# A nanobody interface on a DUF424 domain-containing protein

The target is a DUF424 domain-containing protein from an unclassified member of Candidatus Micrarchaeota. The site considered here combines an exposed strand edge with a neighbouring surface, rich in aromatic side chains, formed by a loop, a helix and further strands.

Target sequence: MYAKLHEKDYKGFKRRVVAVCDAKLLGKIFESNGHVLDLKAYRSFYEGERVTVTRLGEMLEGIENVNLIGEKSIEAASKHIKVSLEKARIIGGVPHLQYYKL

Starting binder, a nanobody of 115 residues: QVQLQESGGGLVQPGGSLRLSCAASGSISSFDRLGWYRQPPGKQREWVATITREGIIKYADSVKGRFAISRDNAKNTVYLQMNDLKPEDTAVYYCNAEKLAVISWGQGTQVTVSS

Here is the predicted structure of the unmutated complex.
């Protein structure tokens, strides 16, 4: 799977997001019920470091915001943060989740 | 996934005005971009206007000075005020919401500008 750390300044505060995606989904577009998952246009947002489950856990330390695309990415993240595949939303057969730490 | 529903379309004479509304089933405050698109008869869907979470607004050249996009986060609604309407503005108008790679579309509302 791929993971990428993003940092943005928003109203004087740093916001950090880790974007995680199954490698096989990058460059593809999925669609169902008026919703589109565009991993072609957003390829570079997810395509950072190729990671193992353990390395993903290191990247998620102290992260308030995680965007997860695909079954493998969600399962890997579930070992480190409170997410589950059963709570994922589905677009074109692809599960996705947004995690916010309280 | 957010559900979007447009309203406020109809038949109007050239030079007239309409206000479109796009009601969301949930919070719109966290979306990166909210937008309006239109599909003229027999043509591809084309971009009209965008408003970002930070409040940056952009318009297609064909509508600048005539259309105004706005949002009301408390009502979870996006608006398109359309003034000085022309026959070439005739289209089905769609709103959308983008959050990262996920794009959600409304069902569309018909706007017809004819004498």
């Amino acid at each position: 799977m791929y993971a990428k750390l993003h940092e943005k300044d928003y109203k004087g505060f740093k916001r950090r997001v880790v974007a995680v995606c199954d490698a096989k989904l990058l460059g593809k577009i999925f669609e169902s019920n008026g919703h589109v998952l565009d991993l072609k246009a957003y390829r570079s947002f997810y395509e950072g470091e190729r990671v193992t489950v353990t390395r993903l856990g290191e990247m998620l330390e102290g992260i308030e915001n995680v965007n997860l695309i695909g079954e493998k990415s969600i399962e890997a993240a579930s070992k480190h943060i409170k997410v589950s595949l059963e709570k994922a939303r589905i677009i074109g057969g692809v599960p996705h989740l947004q995690y916010y730490k309280l | 996934q957010v559900q979007l529903q447009e309203s406020g379309g109809g038949l109007v004479q050239p030079g007239g005005s309409l206000r479109l509304s796009c009601a969301a089933s949930g919070s719109i405050s966290s979306f990166d971009r909210l937008g309006w698109y239109r599909q003229p008869p027999g043509k591809q869907r084309e971009w009209v206007a965008t408003i970002t979470r930070e409040g940056i607004i952009k318009y297609a050249d064909s509508v600048k000075g005539r259309f105004a996009i706005s949002r009301d986060n408390a009502k979870n609604t996006v608006y398109l005020q359309m003034n000085d309407l022309k026959p070439e503005d005739t289209a089905v108008y769609y709103c959308n919401a983008e959050k990262l790679a996920v794009i959600s579309w409304g069902q569309g509302t018909q706007v017809t500008v004819s004498s």

Residues are numbered sequentially along each chain, not by an antibody scheme. All structures and binding effects described here are computed rather than measured.

In the starting model, the binder's CDR3 loop runs along the strand edge. Binder A101, I103 and the framework residue W105 form main-chain hydrogen bonds with target D38, V36 and G34, respectively, while binder L100 rests against target F45 and N67. Each round alters the best design so far, called the incumbent, and is compared with it.

## CDR3 along the strand edge and aromatic surface

In round 1, the A101S change has little effect on the binder's predicted affinity. Serine keeps alanine's main-chain bond to target D38 and its contact with Y42, and it also touches and hydrogen-bonds to target Y46. The new bond may only repay the cost of taking a hydroxyl out of water. The change is set aside.

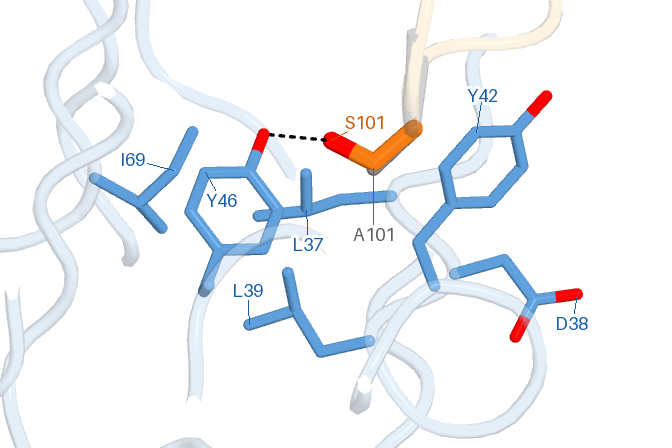
A101S near target D38, Y42 and Y46, with the old side chain in gray, the new one in orange and target residues in blue. These views use one predicted model apiece and draw its polar contacts as dashes; some don't hold up in repeat predictions, and the text doesn't count them.

Once E98M is made in round 2, the binder is expected to grip the target about as tightly as the incumbent does. The glutamate only grazes target Y42, and methionine finds no lasting partner, so little appears to be lost or gained. The starting design stays.

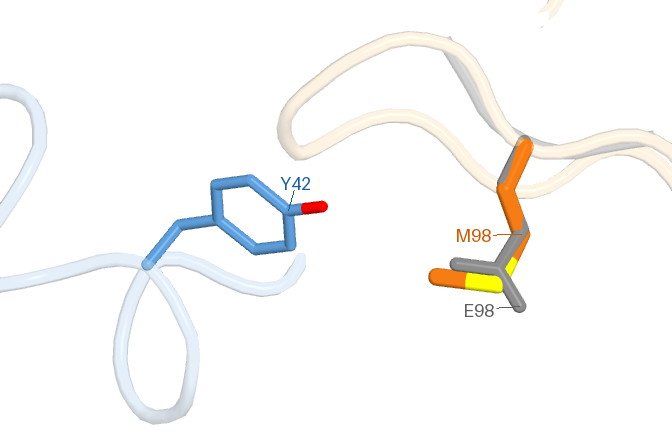
E98M beside target Y42.

Predicted binding with I103N, in round 3, worsens sharply. Isoleucine pairs through its backbone with target V36, whereas the variant cannot be placed reliably on the target. Asparagine has the same main-chain groups but is a poorer strand former, so it may disfavor the extended shape that pairing requires.

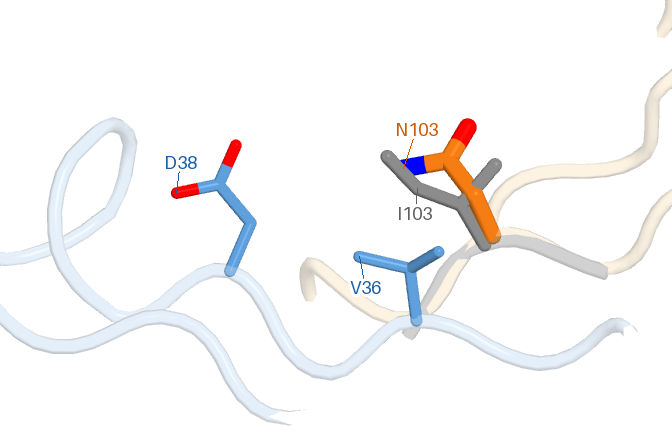
I103N overlaid on the incumbent's pose, with target V36 and D38.

In round 4, the modelled complex bearing F31L and L100F is likely tighter than the incumbent's. Binder position 31, in CDR1, has no persistent target contact before or after. At binder position 100, phenylalanine preserves the backbone hydrogen bond to target Y42 and the packing against F45 and N67, and it extends to target V17 and Q98. Binder A101 also comes to rest on target Y46.

The larger ring plausibly fills this partly hydrophobic surface better than leucine, although an indirect contribution from F31L cannot be excluded. Both changes are carried forward.

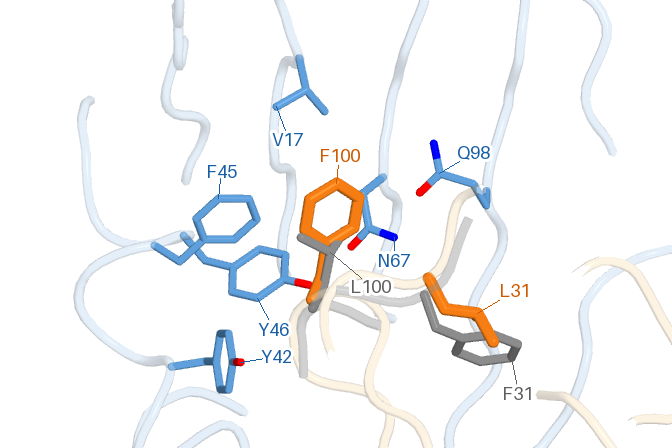
The L100F and F31L variant, with target V17, F45, N67 and Q98.

Round 5 introduces I103R, which is predicted to leave the binder about as potent as the new incumbent. The main-chain bond to target V36 persists, and arginine now lies across target V36 and D38, forming a salt bridge with the latter. Desolvating the charges and ordering a long side chain may cancel the benefit. Isoleucine is retained.

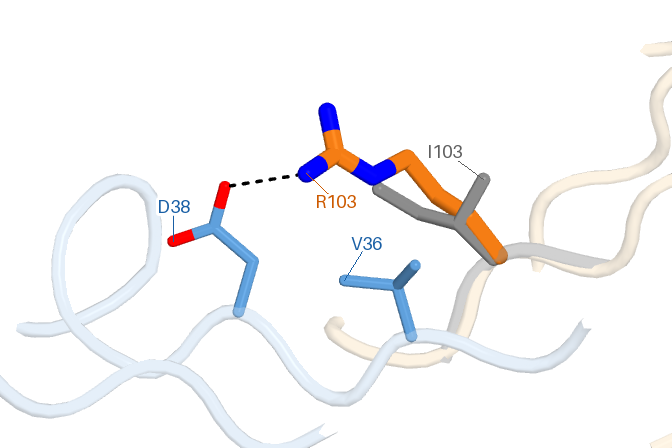
I103R beside target V36 and D38.

Carrying S104H in round 6, the binder is expected to attach far less firmly. Serine hydrogen-bonds to target H35, and histidine does the same while also packing against it. These contacts do not explain the loss, though a bulky ring may be hard to accommodate between two binder residues that pair with the target strand.

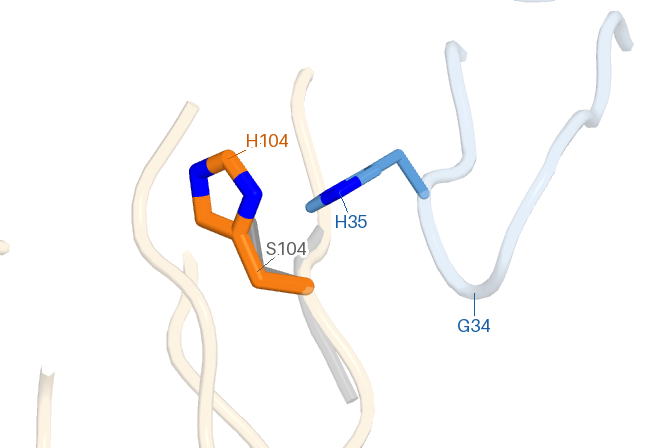
S104H beside target G34 and H35.

## CDR3 and the flanking loops

In round 7, the E98R, A101R and S104G changes together greatly decrease predicted affinity. In the current incumbent, binder E98 hydrogen-bonds to target Y42, binder A101 sits against target Y42 and Y46, and binder S104 bonds to target H35. The variant has no dependable bound arrangement. Arginine may be too large for the alanine's space, and glycine removes a hydroxyl while loosening the backbone, but these effects cannot be separated.

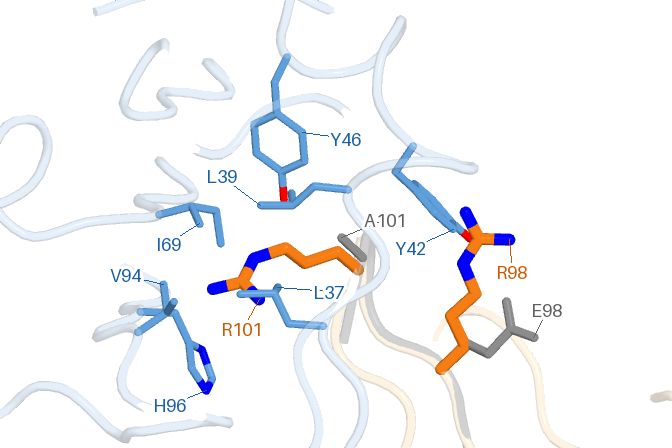
A101R and E98R overlaid on the incumbent's pose, with target L37, Y42, Y46 and H96.

With S30W and I103M in round 8, the modelled grip is looser than the incumbent's. Tryptophan in CDR1 only brushes target Y100, as serine does. Methionine keeps the main-chain bond to target V36 and adds packing against V36 and D38. A largely unused aromatic ring or the loss of isoleucine's branching could be responsible, but the contacts show no clear cause.

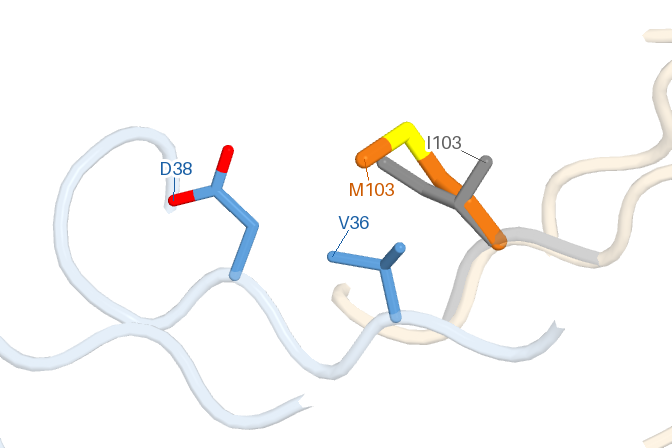
I103M beside target V36 and D38.

Computed binding with E98I, F100W and A101V, in round 9, worsens greatly, and the binder's position becomes uncertain. Isoleucine cannot reproduce the glutamate's side-chain hydrogen bond to target Y42. The other changes enlarge adjacent residues that already fit against the target, one at V17 and F45 and the other at Y42 and Y46, so crowding is a reasonable inference.

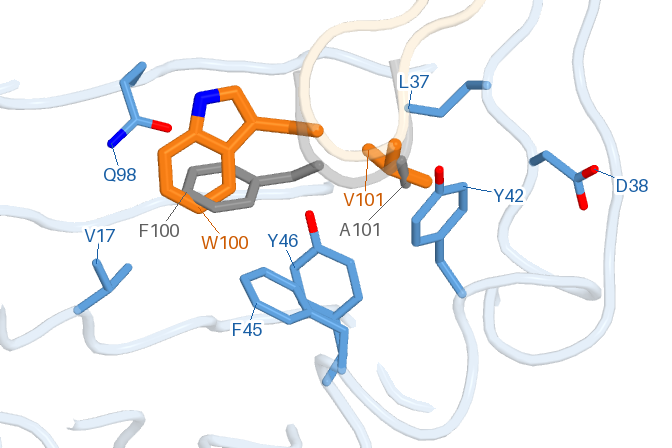
A101V and F100W among target V17, Y42, F45 and Y46.

In round 10, the complex bearing R53W and A101V is predicted to be far looser than the incumbent's. Binder R53, in CDR2, lies near the similarly charged target R15, while binder A101 pairs with target D38 and touches Y42 and Y46. No trustworthy model of the new contacts emerges. Since A101V also appears in the previous round, suspicion falls on valine's extra bulk, though this pair alone cannot establish it.

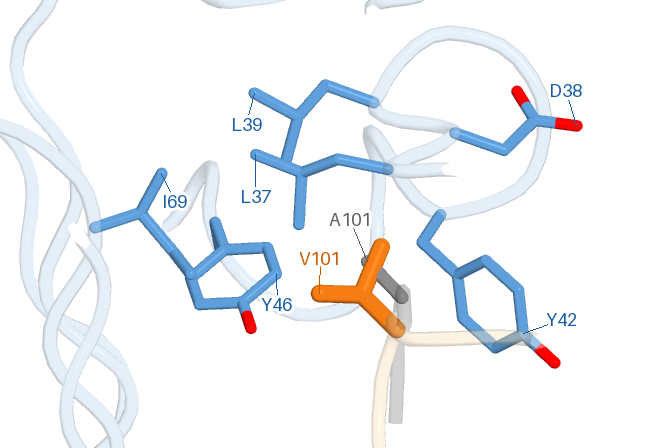
A101V near target L37, D38, Y42 and Y46.

K99Y and F100I, in round 11, may leave the binder about equally potent, according to the prediction. Tyrosine keeps the lysine's hydrogen bond to target Y100 and adds both a bond and packing with target Q98. Isoleucine gives up the phenylalanine's contacts with target V17 and Q98 but packs against Y42 and Y46, while retaining F45, N67 and the backbone bond to Y42. Gains and losses may balance, and neither change is kept.

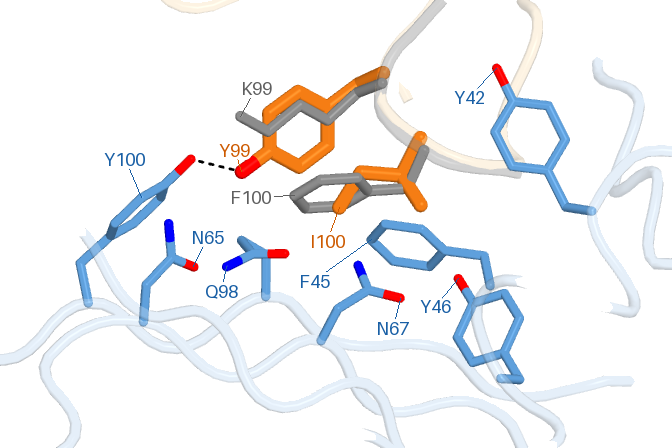
F100I and K99Y with target Y42, F45, Y46, Q98 and Y100.

Carrying R53W alone in round 12, the binder is expected to attach with much the same firmness. The change removes a positive charge from the vicinity of target R15, but tryptophan makes no stable contact in its place, and it is not adopted. The repulsion therefore seems minor, and A101V becomes the likelier cause of the loss in round 10.

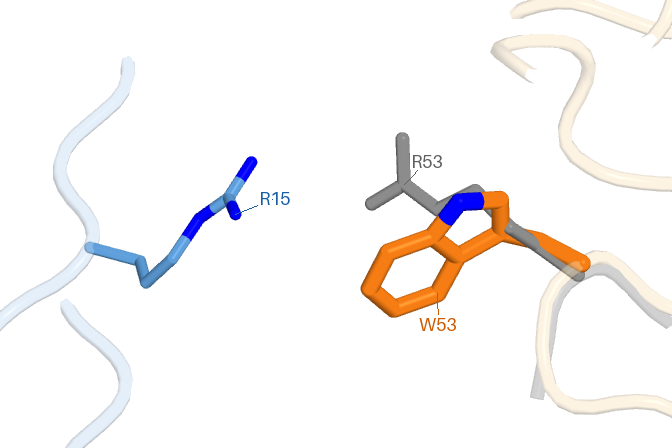
R53W near target R15.

## The central and C-terminal residues of CDR3

In round 13, the F100Y, V102D and S104H changes lower predicted affinity steeply. The variant cannot be positioned with confidence. Binder V102 ordinarily lies against target I91 and H96, where aspartate would bring a charge to a partly hydrophobic contact, and tyrosine adds a hydroxyl to the ring that meets target V17 and F45. However, S104H causes a large predicted loss by itself, so the other two changes cannot be judged here.

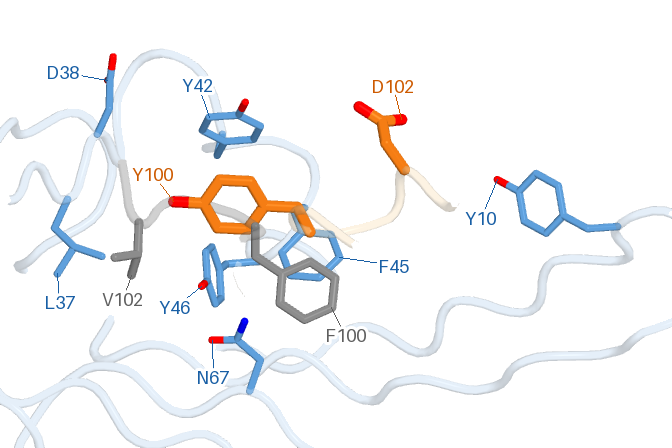
F100Y and V102D with target L37, Y42, F45, Y46 and N67.

Once F100T, A101G and V102Y are made in round 14, the binder is expected to hold the target much more loosely. Its bound geometry is again unresolved. Threonine probably cannot span the surface from target V17 to F45, glycine removes the methyl group beside target Y42 and Y46, and tyrosine demands more room at target I91 and H96. Any of these could contribute.

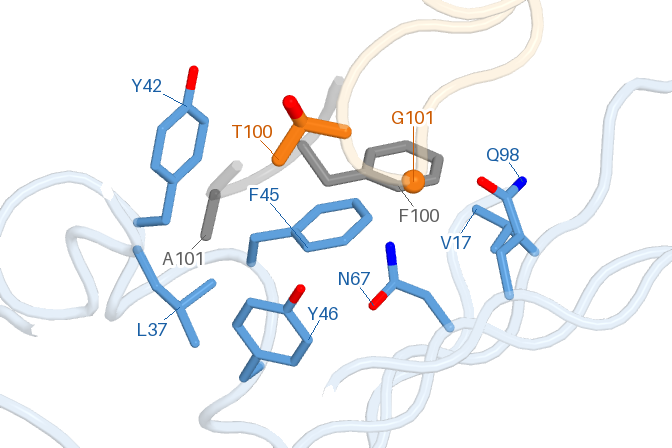
F100T and A101G among target V17, Y42, F45 and Y46.

Predicted binding with I103T, in round 15, improves. Both residues make the same main-chain bond to target V36, so the contacts do not account for the gain. Threonine shares isoleucine's branching at the β-carbon, which favors a strand, and its polarity may better suit a position with little packing. This reading also fits asparagine, arginine and methionine, which lack that branch and appear in no improved variant. I103T joins the incumbent.

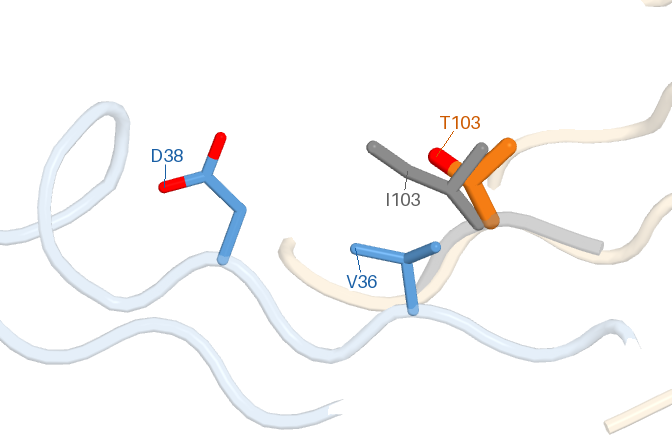
I103T beside target V36 and D38.

## Contacts with the target's tyrosines

In round 16, the modelled complex bearing S30K, E98K and A101S is likely tighter than the incumbent's. Binder K30 packs against target Y100, which serine scarcely reaches. Binder K98 hydrogen-bonds to target Y42, as glutamate does, and also lies against it. Binder S101 retains the alanine's contacts and adds a hydrogen bond to target Y46. Elsewhere, binder F100 and V102 recover their earlier packing with target Q98 and H96, respectively.

Lysine can suit a tyrosine surface because both its methylene chain and its positive charge can interact with the ring. A101S alone makes little difference in the starting design, which suggests a role for the lysines or for the combination, but no single change can be credited. All three are kept.

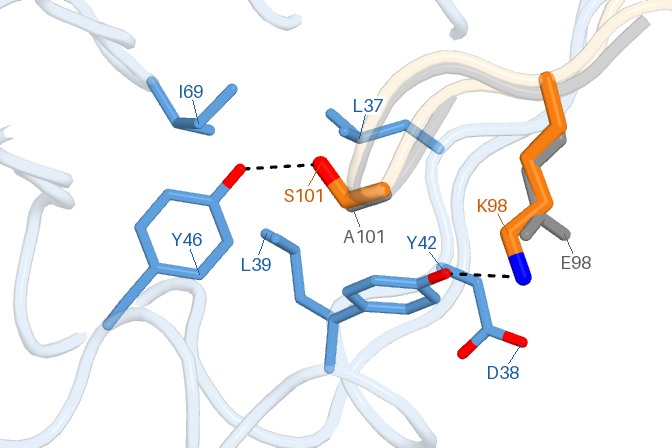
A101S and E98K near target D38, Y42 and Y46.

## The interface as a whole

The best design is that of round 16, which carries S30K, F31L, E98K, L100F, A101S and I103T. It is predicted to bind far better than the starting nanobody, and its interface is modelled with confidence.

Final sequence: QVQLQESGGGLVQPGGSLRLSCAASGSISKLDRLGWYRQPPGKQREWVATITREGIIKYADSVKGRFAISRDNAKNTVYLQMNDLKPEDTAVYYCNAKKFSVTSWGQGTQVTVSS

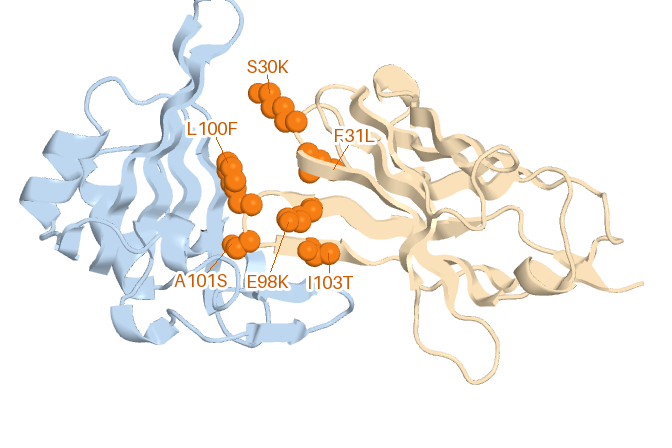
The whole final complex, with the target in pale blue, the binder in pale orange and side chains that differ from the start as orange spheres.

The predictions favor a binder that pairs its backbone at positions 101, 103 and 105 with target D38, V36 and G34. Along this stretch, position 101 suits a small residue, alanine or serine, against target Y42 and Y46. Position 103 does best with threonine, and position 104 with serine bonded to target H35. Binder V102 supplies a compact hydrophobic contact with target I91 and H96, although its replacements are tested only in combinations.

Beside the strand, the favored design places phenylalanine at binder position 100 against target V17, F45, N67 and Q98, with isoleucine tolerated there alongside K99Y. Its lysines at positions 30 and 99 engage target Y100, and the lysine at 98 engages target Y42.

The predictions argue most directly against asparagine at binder position 103 and histidine at 104, and by inference against bulky residues at 101. Added contacts alone are a poor guide, since neither a new salt bridge nor a lone new hydrogen bond raises predicted affinity here. The favored side chains appear to be those that cover the aromatic surface while leaving the paired strand undisturbed.